# Tuning an antibody against a Streptomyces anti-anti-sigma factor

The target is an anti-anti-sigma factor from Streptomyces: MSLNSIELARQDRVAVVTLRHDIDLENGSEVTAAFQRARTESGTEATLLDLAELTFADSALLNLILLARAEHEQAQRPFVLCGPLHSAIQRLFEITGVIDILIVADTHEDGLRQLNKLLDG

The starting binder is an antibody Fv: VH: QVQLVQSGAEVKKPGASVKVSCKASGYTFTSEGTHWVRQAPGQGLEWMGYIHAGFGLTKYNEKFKGKATMTSDTSASTAYMELSSLRSDDTAVYYCARVKVDTLLLDYWGQGTTVTVSS VL: DIVMTQSPSTLSASVGDRVTITCKASQSIDDFLAWYQQKPGKAPKLLISDASTLQSGVPSRFSGSGSGTEFTLTISSLQPDDFATYFCQQDDSVPFTFGQGTKLEIK

The two are predicted to dock like this:
Amino acid sequence: MSLNSIELARQDRVAVVTLRHDIDLENGSEVTAAFQRARTESGTEATLLDLAELTFADSALLNLILLARAEHEQAQRPFVLCGPLHSAIQRLFEITGVIDILIVADTHEDGLRQLNKLLDG
Amino acid sequence: QVQLVQSGAEVKKPGASVKVSCKASGYTFTSEGTHWVRQAPGQGLEWMGYIHAGFGLTKYNEKFKGKATMTSDTSASTAYMELSSLRSDDTAVYYCARVKVDTLLLDYWGQGTTVTVSS
Amino acid sequence: DIVMTQSPSTLSASVGDRVTITCKASQSIDDFLAWYQQKPGKAPKLLISDASTLQSGVPSRFSGSGSGTEFTLTISSLQPDDFATYFCQQDDSVPFTFGQGTKLEIK
């Protein structure tokens, strides 16, 4: 089955959640579970949300991302997103203003670099 | 049925302020955004900004930062736009419009509020 | 800011005519373009989204095409109700910008 629309992996001390293709209300419980597992992943201290392969999102996904940010902040756990964002996703983040309150790195590597900086400070 | 009803016309002196309201019905106000667009007499349309009550976020056209303040009251399903330090070139019709988050379309518009600034 | 330029500024036509209005963007906006109709004293009405997607309740005589920097709105057989001003709008990036409008008048 794989399809791997929602993937949780570990890279050193960072839990990496990857969202791919179209993510909408139907995926809500799976996305929630992935964020919850990432936040509590043993041996990790931060979460990177990789959106480079995300092609569609709706307001339900945006709400889940904002909730995850709040939950990571409460847990004092750094939470950074990365692109490069597809133009439709970039546009969605800009018009809603979500881009102004999330940390969105240009690439996966830049996202890891920012998280390591946050952890070392 | 989606509907946006704006407050009535206003006549103001230069230097005053005005607050235009936009009451939404027929949809979940906190799930979608509200845009503000102005149209000066005989002119085209100009985007002023966006507010999303559910996310608690606003986005302004830089041209209107400091001039316009967008707020909302979720319990009343109402968006507001306040214009400060009014000048005669702020005379325009001000529209609110719903944007569907998924499509970013301005699919339903309020009837417009005419603000006239004269000395 | 992305500048949207419409042509012509005014178009005179008769009922039954096929009319075309063009909209040019100062940079590529992919297909993130909408067309609106506005009658005097009324709010704009959305006709077409994503360059070519006809909105519900809009007559099929309206169509849109284009991508990148050049876009067209076509009315295949003009009806009396179609005399109005038409605006394009890009929704690719903030600030969203509109064309200056094309006034479609009865000949």

Numbering runs sequentially along each chain rather than following an antibody scheme. Binder residues are marked heavy or light, and all others belong to the target. Structures and binding outcomes alike are computed, not measured, and may be mistaken.

The site is largely helical, spanning Asp58 to Leu66 and Arg91 to Ile101. It mixes hydrophobic side chains, including Leu62, Leu92 and Ile95, with the charges of Asp58, Arg91 and Glu94. The antibody meets it with loops CDR-H2, H3, L1 and L3.

## 1. Heavy T103Y/light D91E

Heavy Thr103 grazes Arg91, while light Asp91 holds it through a salt bridge and a backbone hydrogen bond. The takeaway is that predicted binding deteriorates, so the starting design stays. The variant has no reliable pose to inspect. Glutamate keeps the charge but may misplace it, or the tyrosine may crowd the loop.

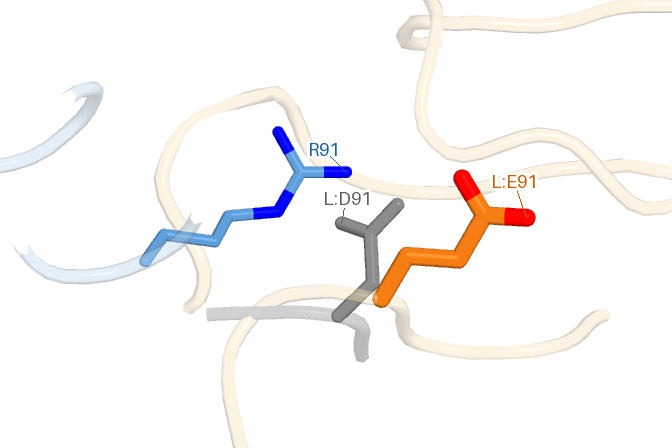
Light D91E beside Arg91, with the old side chain gray, the new one orange and the target blue. Dashes in these pictures mark polar contacts in a single prediction; the discussion ignores those that don't recur across predictions.

## 2. Heavy Y50T/heavy L104G/light D92G

Heavy Tyr50 rests on Ile95 and Thr96, heavy Leu104 covers Arg91, Leu92 and Ile95, and light Asp92 skims Arg91. In predicted binding, this variant far outperforms the start and becomes the best design so far. The new residues make only glancing contact, but heavy Val99 now reaches Ile95, and heavy Val101 trades Ser59 for Ile95 and Thr96. Smaller side chains may let the loops resettle, though no single substitution can be credited.

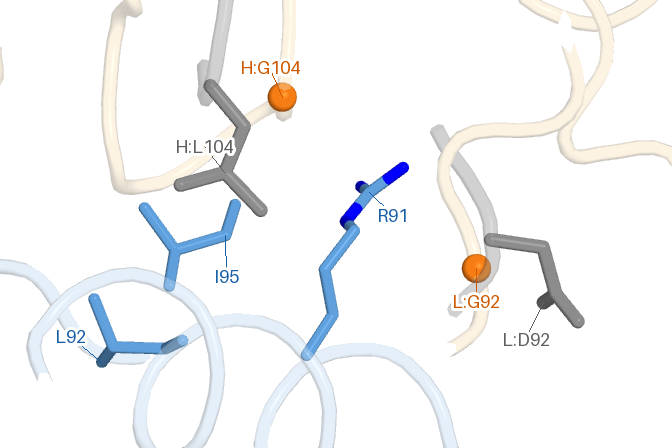
Heavy L104G/light D92G near Arg91, Leu92 and Ile95.

## 3. Heavy T50Y/V99L

Heavy Thr50 only brushes Ile95, and heavy Val99 lies against it. The pair is predicted to be favorable for binding and is carried forward. Heavy Tyr50 hydrogen-bonds to the backbone of Thr96 and Gly97, heavy Leu99 keeps the Ile95 contact, and heavy Gly104 gains a backbone hydrogen bond to Arg91. Tyrosine's reach plausibly delivers a hydroxyl where threonine cannot.

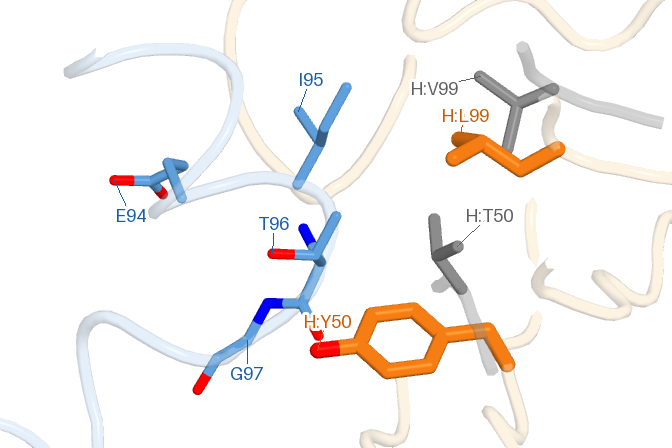
Heavy T50Y/V99L with Glu94, Ile95, Thr96 and Gly97.

## 4. Heavy G104F/heavy L105F/light V94A

Heavy Gly104 bonds to Arg91 through its backbone, heavy Leu105 grazes that arginine, and light Val94 touches Ile95. The computed outcome is a large loss of binding, and the set is dropped. No dependable pose emerges, so crowding by two new rings is only a guess.

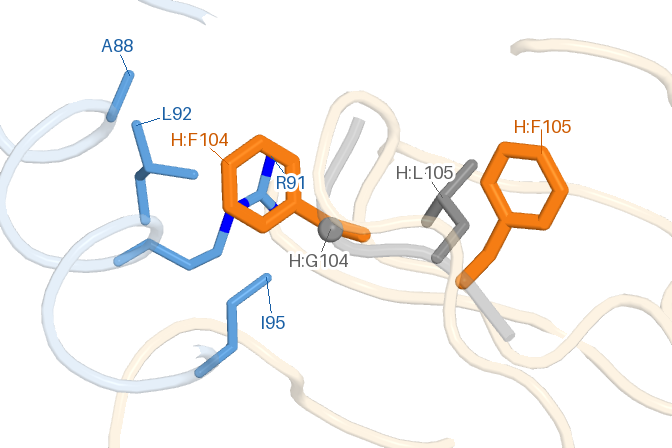
Heavy G104F/L105F near Ala88, Arg91, Leu92 and Ile95.

## 5. Heavy F55Y/light F32L

Heavy Phe55 sits among Leu62, Asn63, Leu66, Thr96 and Val98, and light Phe32 leans on Arg91. Should these substitutions be adopted, the target is expected to be held more weakly, so both phenylalanines stay. Heavy Tyr55 hydrogen-bonds to Asn63, and light Leu32 still meets Arg91. The hydroxyl may be costly to bury in a greasy patch, or arginine may prefer a flat ring beside it.

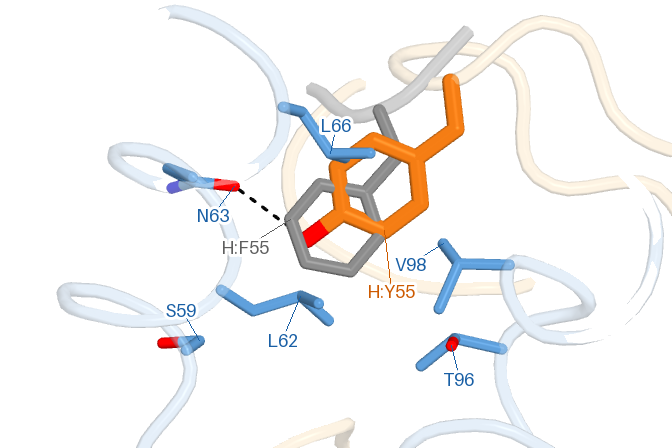
Heavy F55Y among Leu62, Asn63, Leu66, Thr96 and Val98.

## 6. Heavy L99F/light F32D

This trial changes heavy Leu99, which touches Ile95, and light Phe32, which touches Arg91. What follows for modelled binding is impairment, and neither is kept. Heavy Phe99 adds contact with Thr96 and light Asp32 forms a salt bridge with Arg91, but heavy Thr103 and heavy Gly104 lose their backbone bonds to that arginine. The new charge pair may not repay that loss.

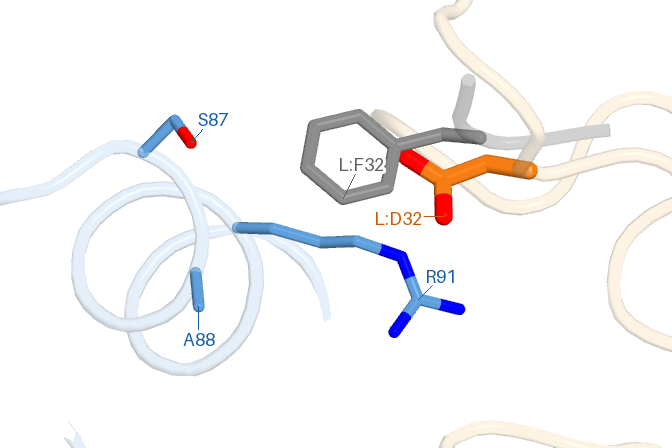
Light F32D beside Ser87, Ala88 and Arg91.

## 7. Heavy G104I/light D91W

Heavy Gly104 and light Asp91 both make backbone hydrogen bonds to Arg91, and the aspartate also pairs with its charge. Here predicted binding deteriorates sharply, and the pair is set aside. The variant cannot be placed with confidence. Tryptophan cannot make the salt bridge, which is one likely cost.

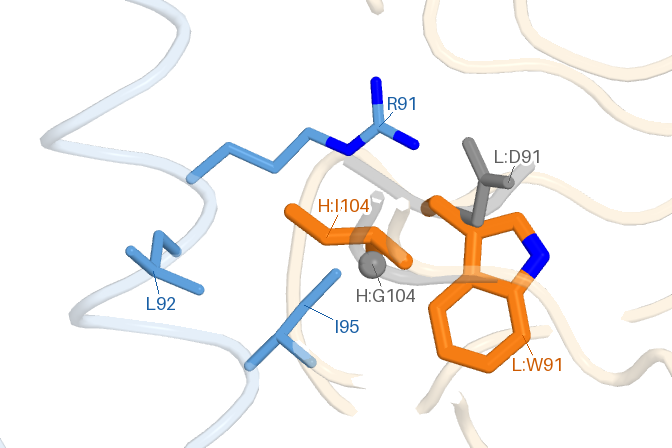
Heavy G104I/light D91W near Arg91, Leu92 and Ile95.

## 8. Light F32W/G92Q/V94K

Light Phe32 contacts Arg91, light Gly92 skims Arg91, Glu94 and Ile95, and light Val94 rests on Ile95. The variant's computed binding falls far short of the best design so far, which stands. Its pose is uncertain, but three larger side chains, one bringing charge toward Ile95, may be hard to accommodate.

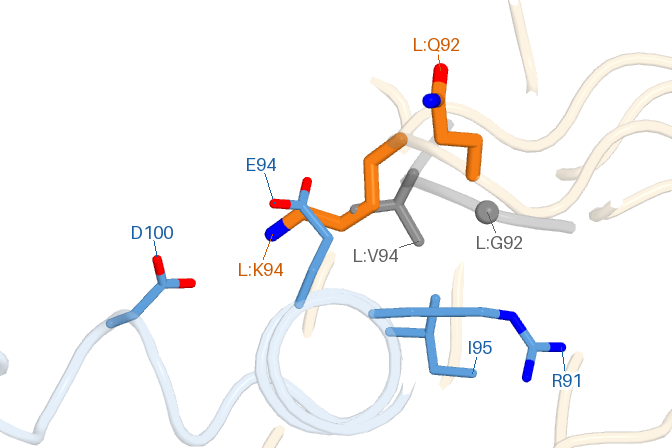
Light V94K/G92Q laid onto the earlier design's pose, with Arg91, Glu94, Ile95 and Asp100.

## 9. Heavy L99R/light V94S

Heavy Leu99 and light Val94 both press against Ile95. The pair is predicted to be unfavorable for binding and is discarded. Light Ser94 hydrogen-bonds to Glu94 instead, while heavy Arg99 still touches Ile95 but puts positive charge near Arg91. That arginine loses its backbone bonds from heavy Gly104 and light Asp91. Repulsion and thinner hydrophobic cover probably outweigh the polar gains.

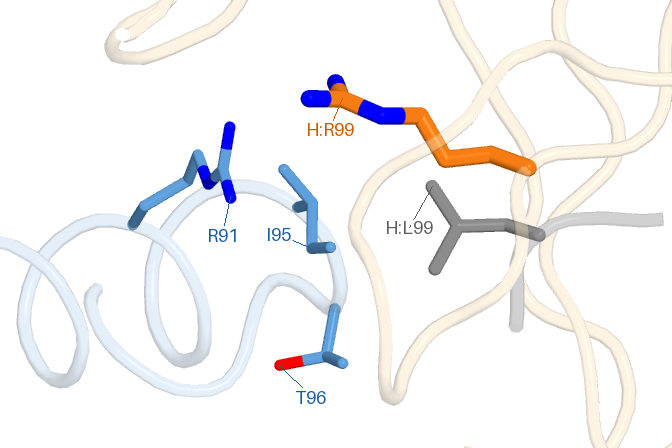
Heavy L99R with Arg91, Ile95 and Thr96.

## 10. Heavy G104E/light F32Y

Heavy Gly104 meets Arg91 with its backbone, and light Phe32 with its ring. The modelled outcome is a large loss of binding, so both remain. Heavy Glu104 forms a salt bridge with Arg91 and lies against Leu92 and Ile95, while light Tyr32 keeps the ring contact. Burying a carboxylate against hydrophobic residues may cost more than the bridge returns.

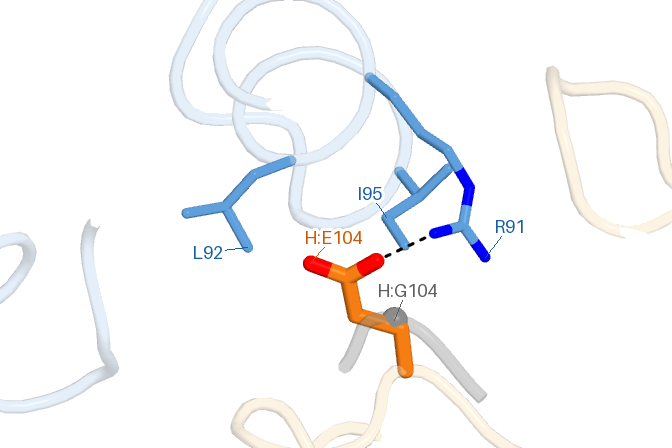
Heavy G104E against Arg91, Leu92 and Ile95.

## 11. Heavy V101I/D102E

Heavy Val101 touches Ser59 and Thr96, and heavy Asp102 sits against the like-charged Asp58. With these substitutions, the target is predicted to be held more weakly, and they are not adopted. Heavy Glu102 moves from Asp58 to Phe56, and heavy Ile101 loses Thr96. Separating the charges apparently does not make up for the altered packing.

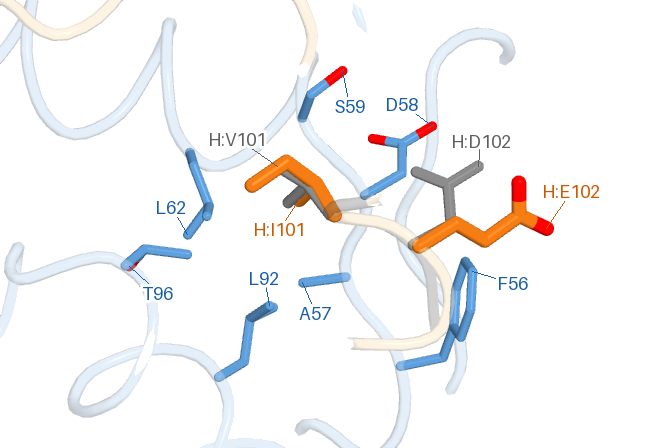
Heavy V101I/D102E near Phe56, Asp58, Ser59 and Thr96.

## 12. Heavy G104Y/light F96L

This trial replaces heavy Gly104, a backbone partner of Arg91, and light Phe96, which covers Ile95. Severe impairment of predicted binding follows, and the pair is dropped. Heavy Tyr104 contacts Arg91, Leu92 and Ile95, but light Leu96 scarcely reaches Ile95. The tyrosine may fit awkwardly, or the lost light-chain ring may leave a gap.

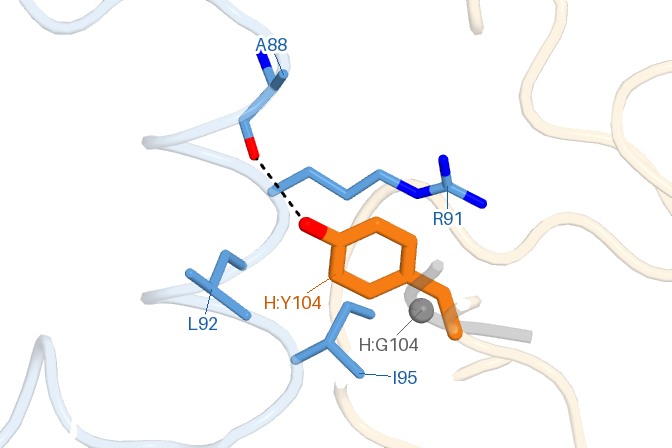
Heavy G104Y beside Ala88, Arg91, Leu92 and Ile95.

## 13. Heavy V101L/heavy G104N/light D91F

Heavy Val101 lies on Ser59 and Thr96, while heavy Gly104 and light Asp91 hold Arg91. The takeaway is that computed binding deteriorates greatly, and nothing is carried forward. There is no trustworthy pose, though removing the arginine's acidic partner is again a plausible cause.

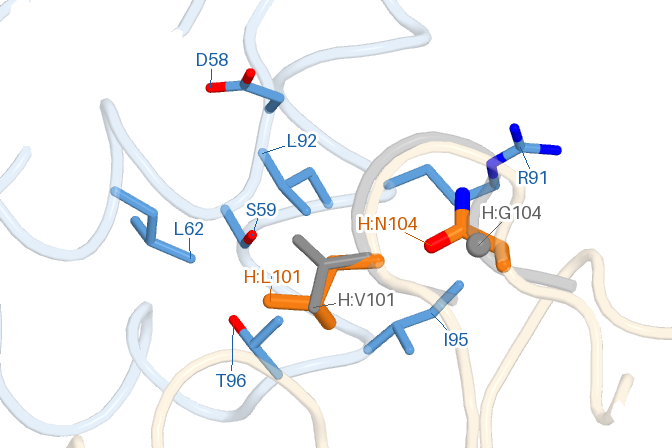
Heavy V101L/G104N with Ser59, Arg91, Leu92, Ile95 and Thr96.

## 14. Heavy V101L/T103W

Heavy Val101 contacts Ser59 and Thr96, and heavy Thr103 makes a backbone hydrogen bond to Arg91. In predicted binding the variant greatly underperforms the best design so far, which stays. Heavy Leu101 keeps the same partners, but heavy Trp103 loses the bond and merely grazes Arg91. Bulk may distort the loop, although the contacts alone do not explain so large a drop.

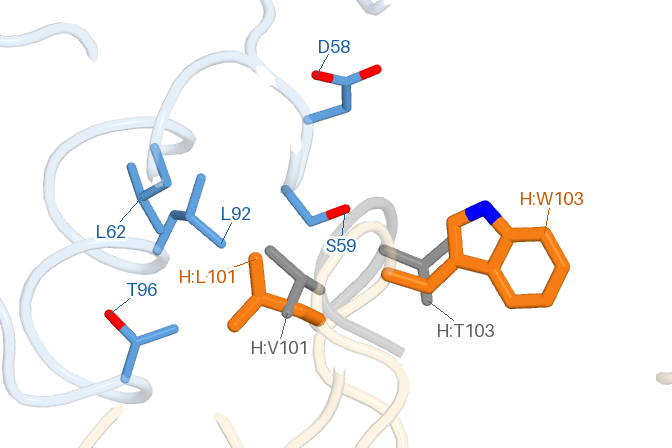
Heavy V101L/T103W near Asp58, Ser59, Leu62, Leu92 and Thr96.

## 15. Heavy Y50T/light F32Q

Heavy Tyr50 bonds to the backbone of Thr96 and Gly97, and light Phe32 rests on Arg91. The pair is modelled as unfavorable for binding and is left behind. Heavy Thr50 touches Ile95 without those bonds, and light Gln32 only brushes Ser87, Ala88 and Arg91. Heavy Y50T was also part of the large gain in trial 2, so either its effect depends on context or the accompanying substitutions dominate.

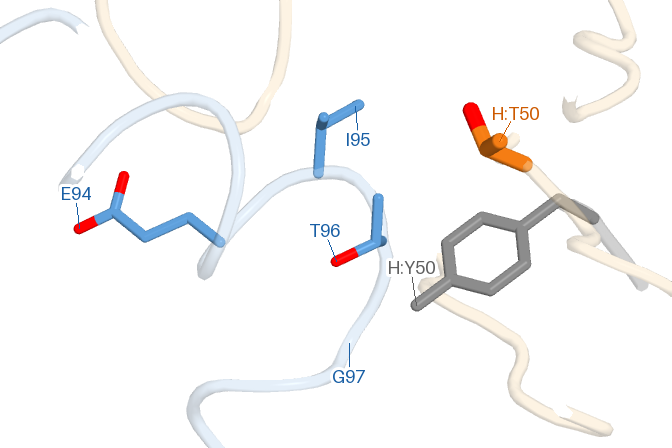
Heavy Y50T beside Glu94, Ile95, Thr96 and Gly97.

## 16. Heavy L57T/G104L

Heavy Leu57 lies over Gly97, Val98 and Ile101, and heavy Gly104 bonds to Arg91. With this pair, the target is expected to be held more tightly, and both substitutions are kept. Heavy Thr57 hydrogen-bonds to the Thr96 backbone while still touching Gly97 and Ile101. Heavy Leu104 again covers Arg91, Leu92 and Ile95, and heavy Tyr50 gains bonds to the backbone of Glu94 and Ile95. A small hydroxyl-bearing residue seems to suit the helix end, and leucine may match the nonpolar patch, but their contributions cannot be separated.

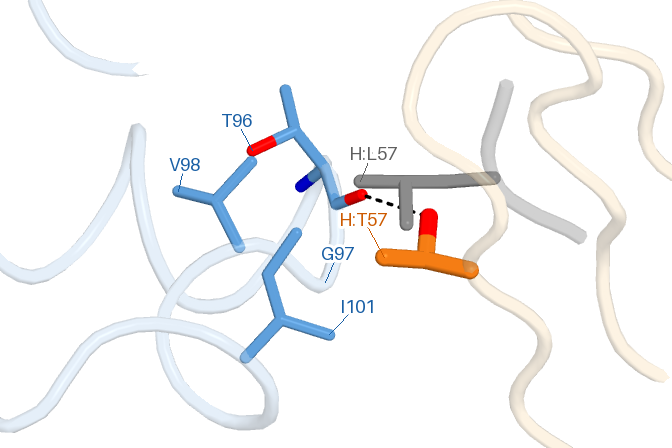
Heavy L57T with Thr96, Gly97, Val98 and Ile101.

## What the target wants

The best design overall comes from trial 16: VH: QVQLVQSGAEVKKPGASVKVSCKASGYTFTSEGTHWVRQAPGQGLEWMGYIHAGFGTTKYNEKFKGKATMTSDTSASTAYMELSSLRSDDTAVYYCARLKVDTLLLDYWGQGTTVTVSS VL: DIVMTQSPSTLSASVGDRVTITCKASQSIDDFLAWYQQKPGKAPKLLISDASTLQSGVPSRFSGSGSGTEFTLTISSLQPDDFATYFCQQDGSVPFTFGQGTKLEIK

It differs from the start by heavy L57T/heavy V99L/light D92G. Its predicted binding is far better, and its interface is modelled with confidence.

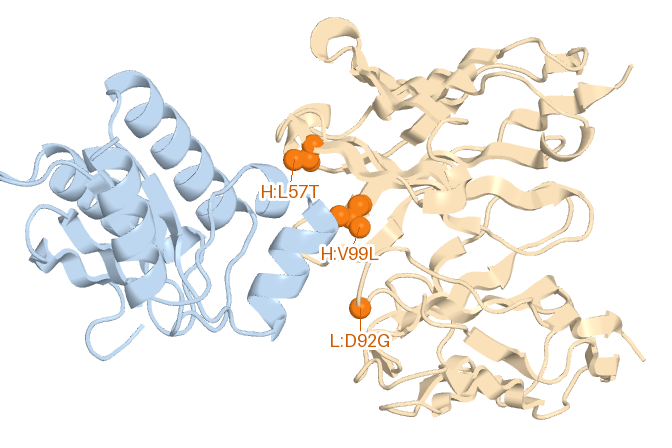
The whole final complex, with the target pale blue, the binder pale orange and side chains that differ from the start as orange spheres.

The predictions favor a hydrophobic enclosure around Ile95, built from heavy Leu99, heavy Leu104, light Val94 and light Phe96. Arg91 is best met by the charge of light Asp91 and the ring of light Phe32. Heavy Phe55 covers the patch around Leu62 and Leu66, compact heavy Val101 spans Ser59 and Thr96, and heavy Tyr50 and heavy Thr57 offer hydroxyls to the backbone from Glu94 to Gly97.

Every trial combines substitutions, so preferences at single positions remain inferences. At heavy position 104, the predictions favor leucine or glycine, while variants carrying phenylalanine, tyrosine, isoleucine, glutamate or asparagine all fare far worse. They also discourage replacing light Asp91 or light Phe32, putting large rings at heavy position 103, and bringing charge against Ile95. An extra salt bridge or hydrogen bond does not by itself promise better predicted binding.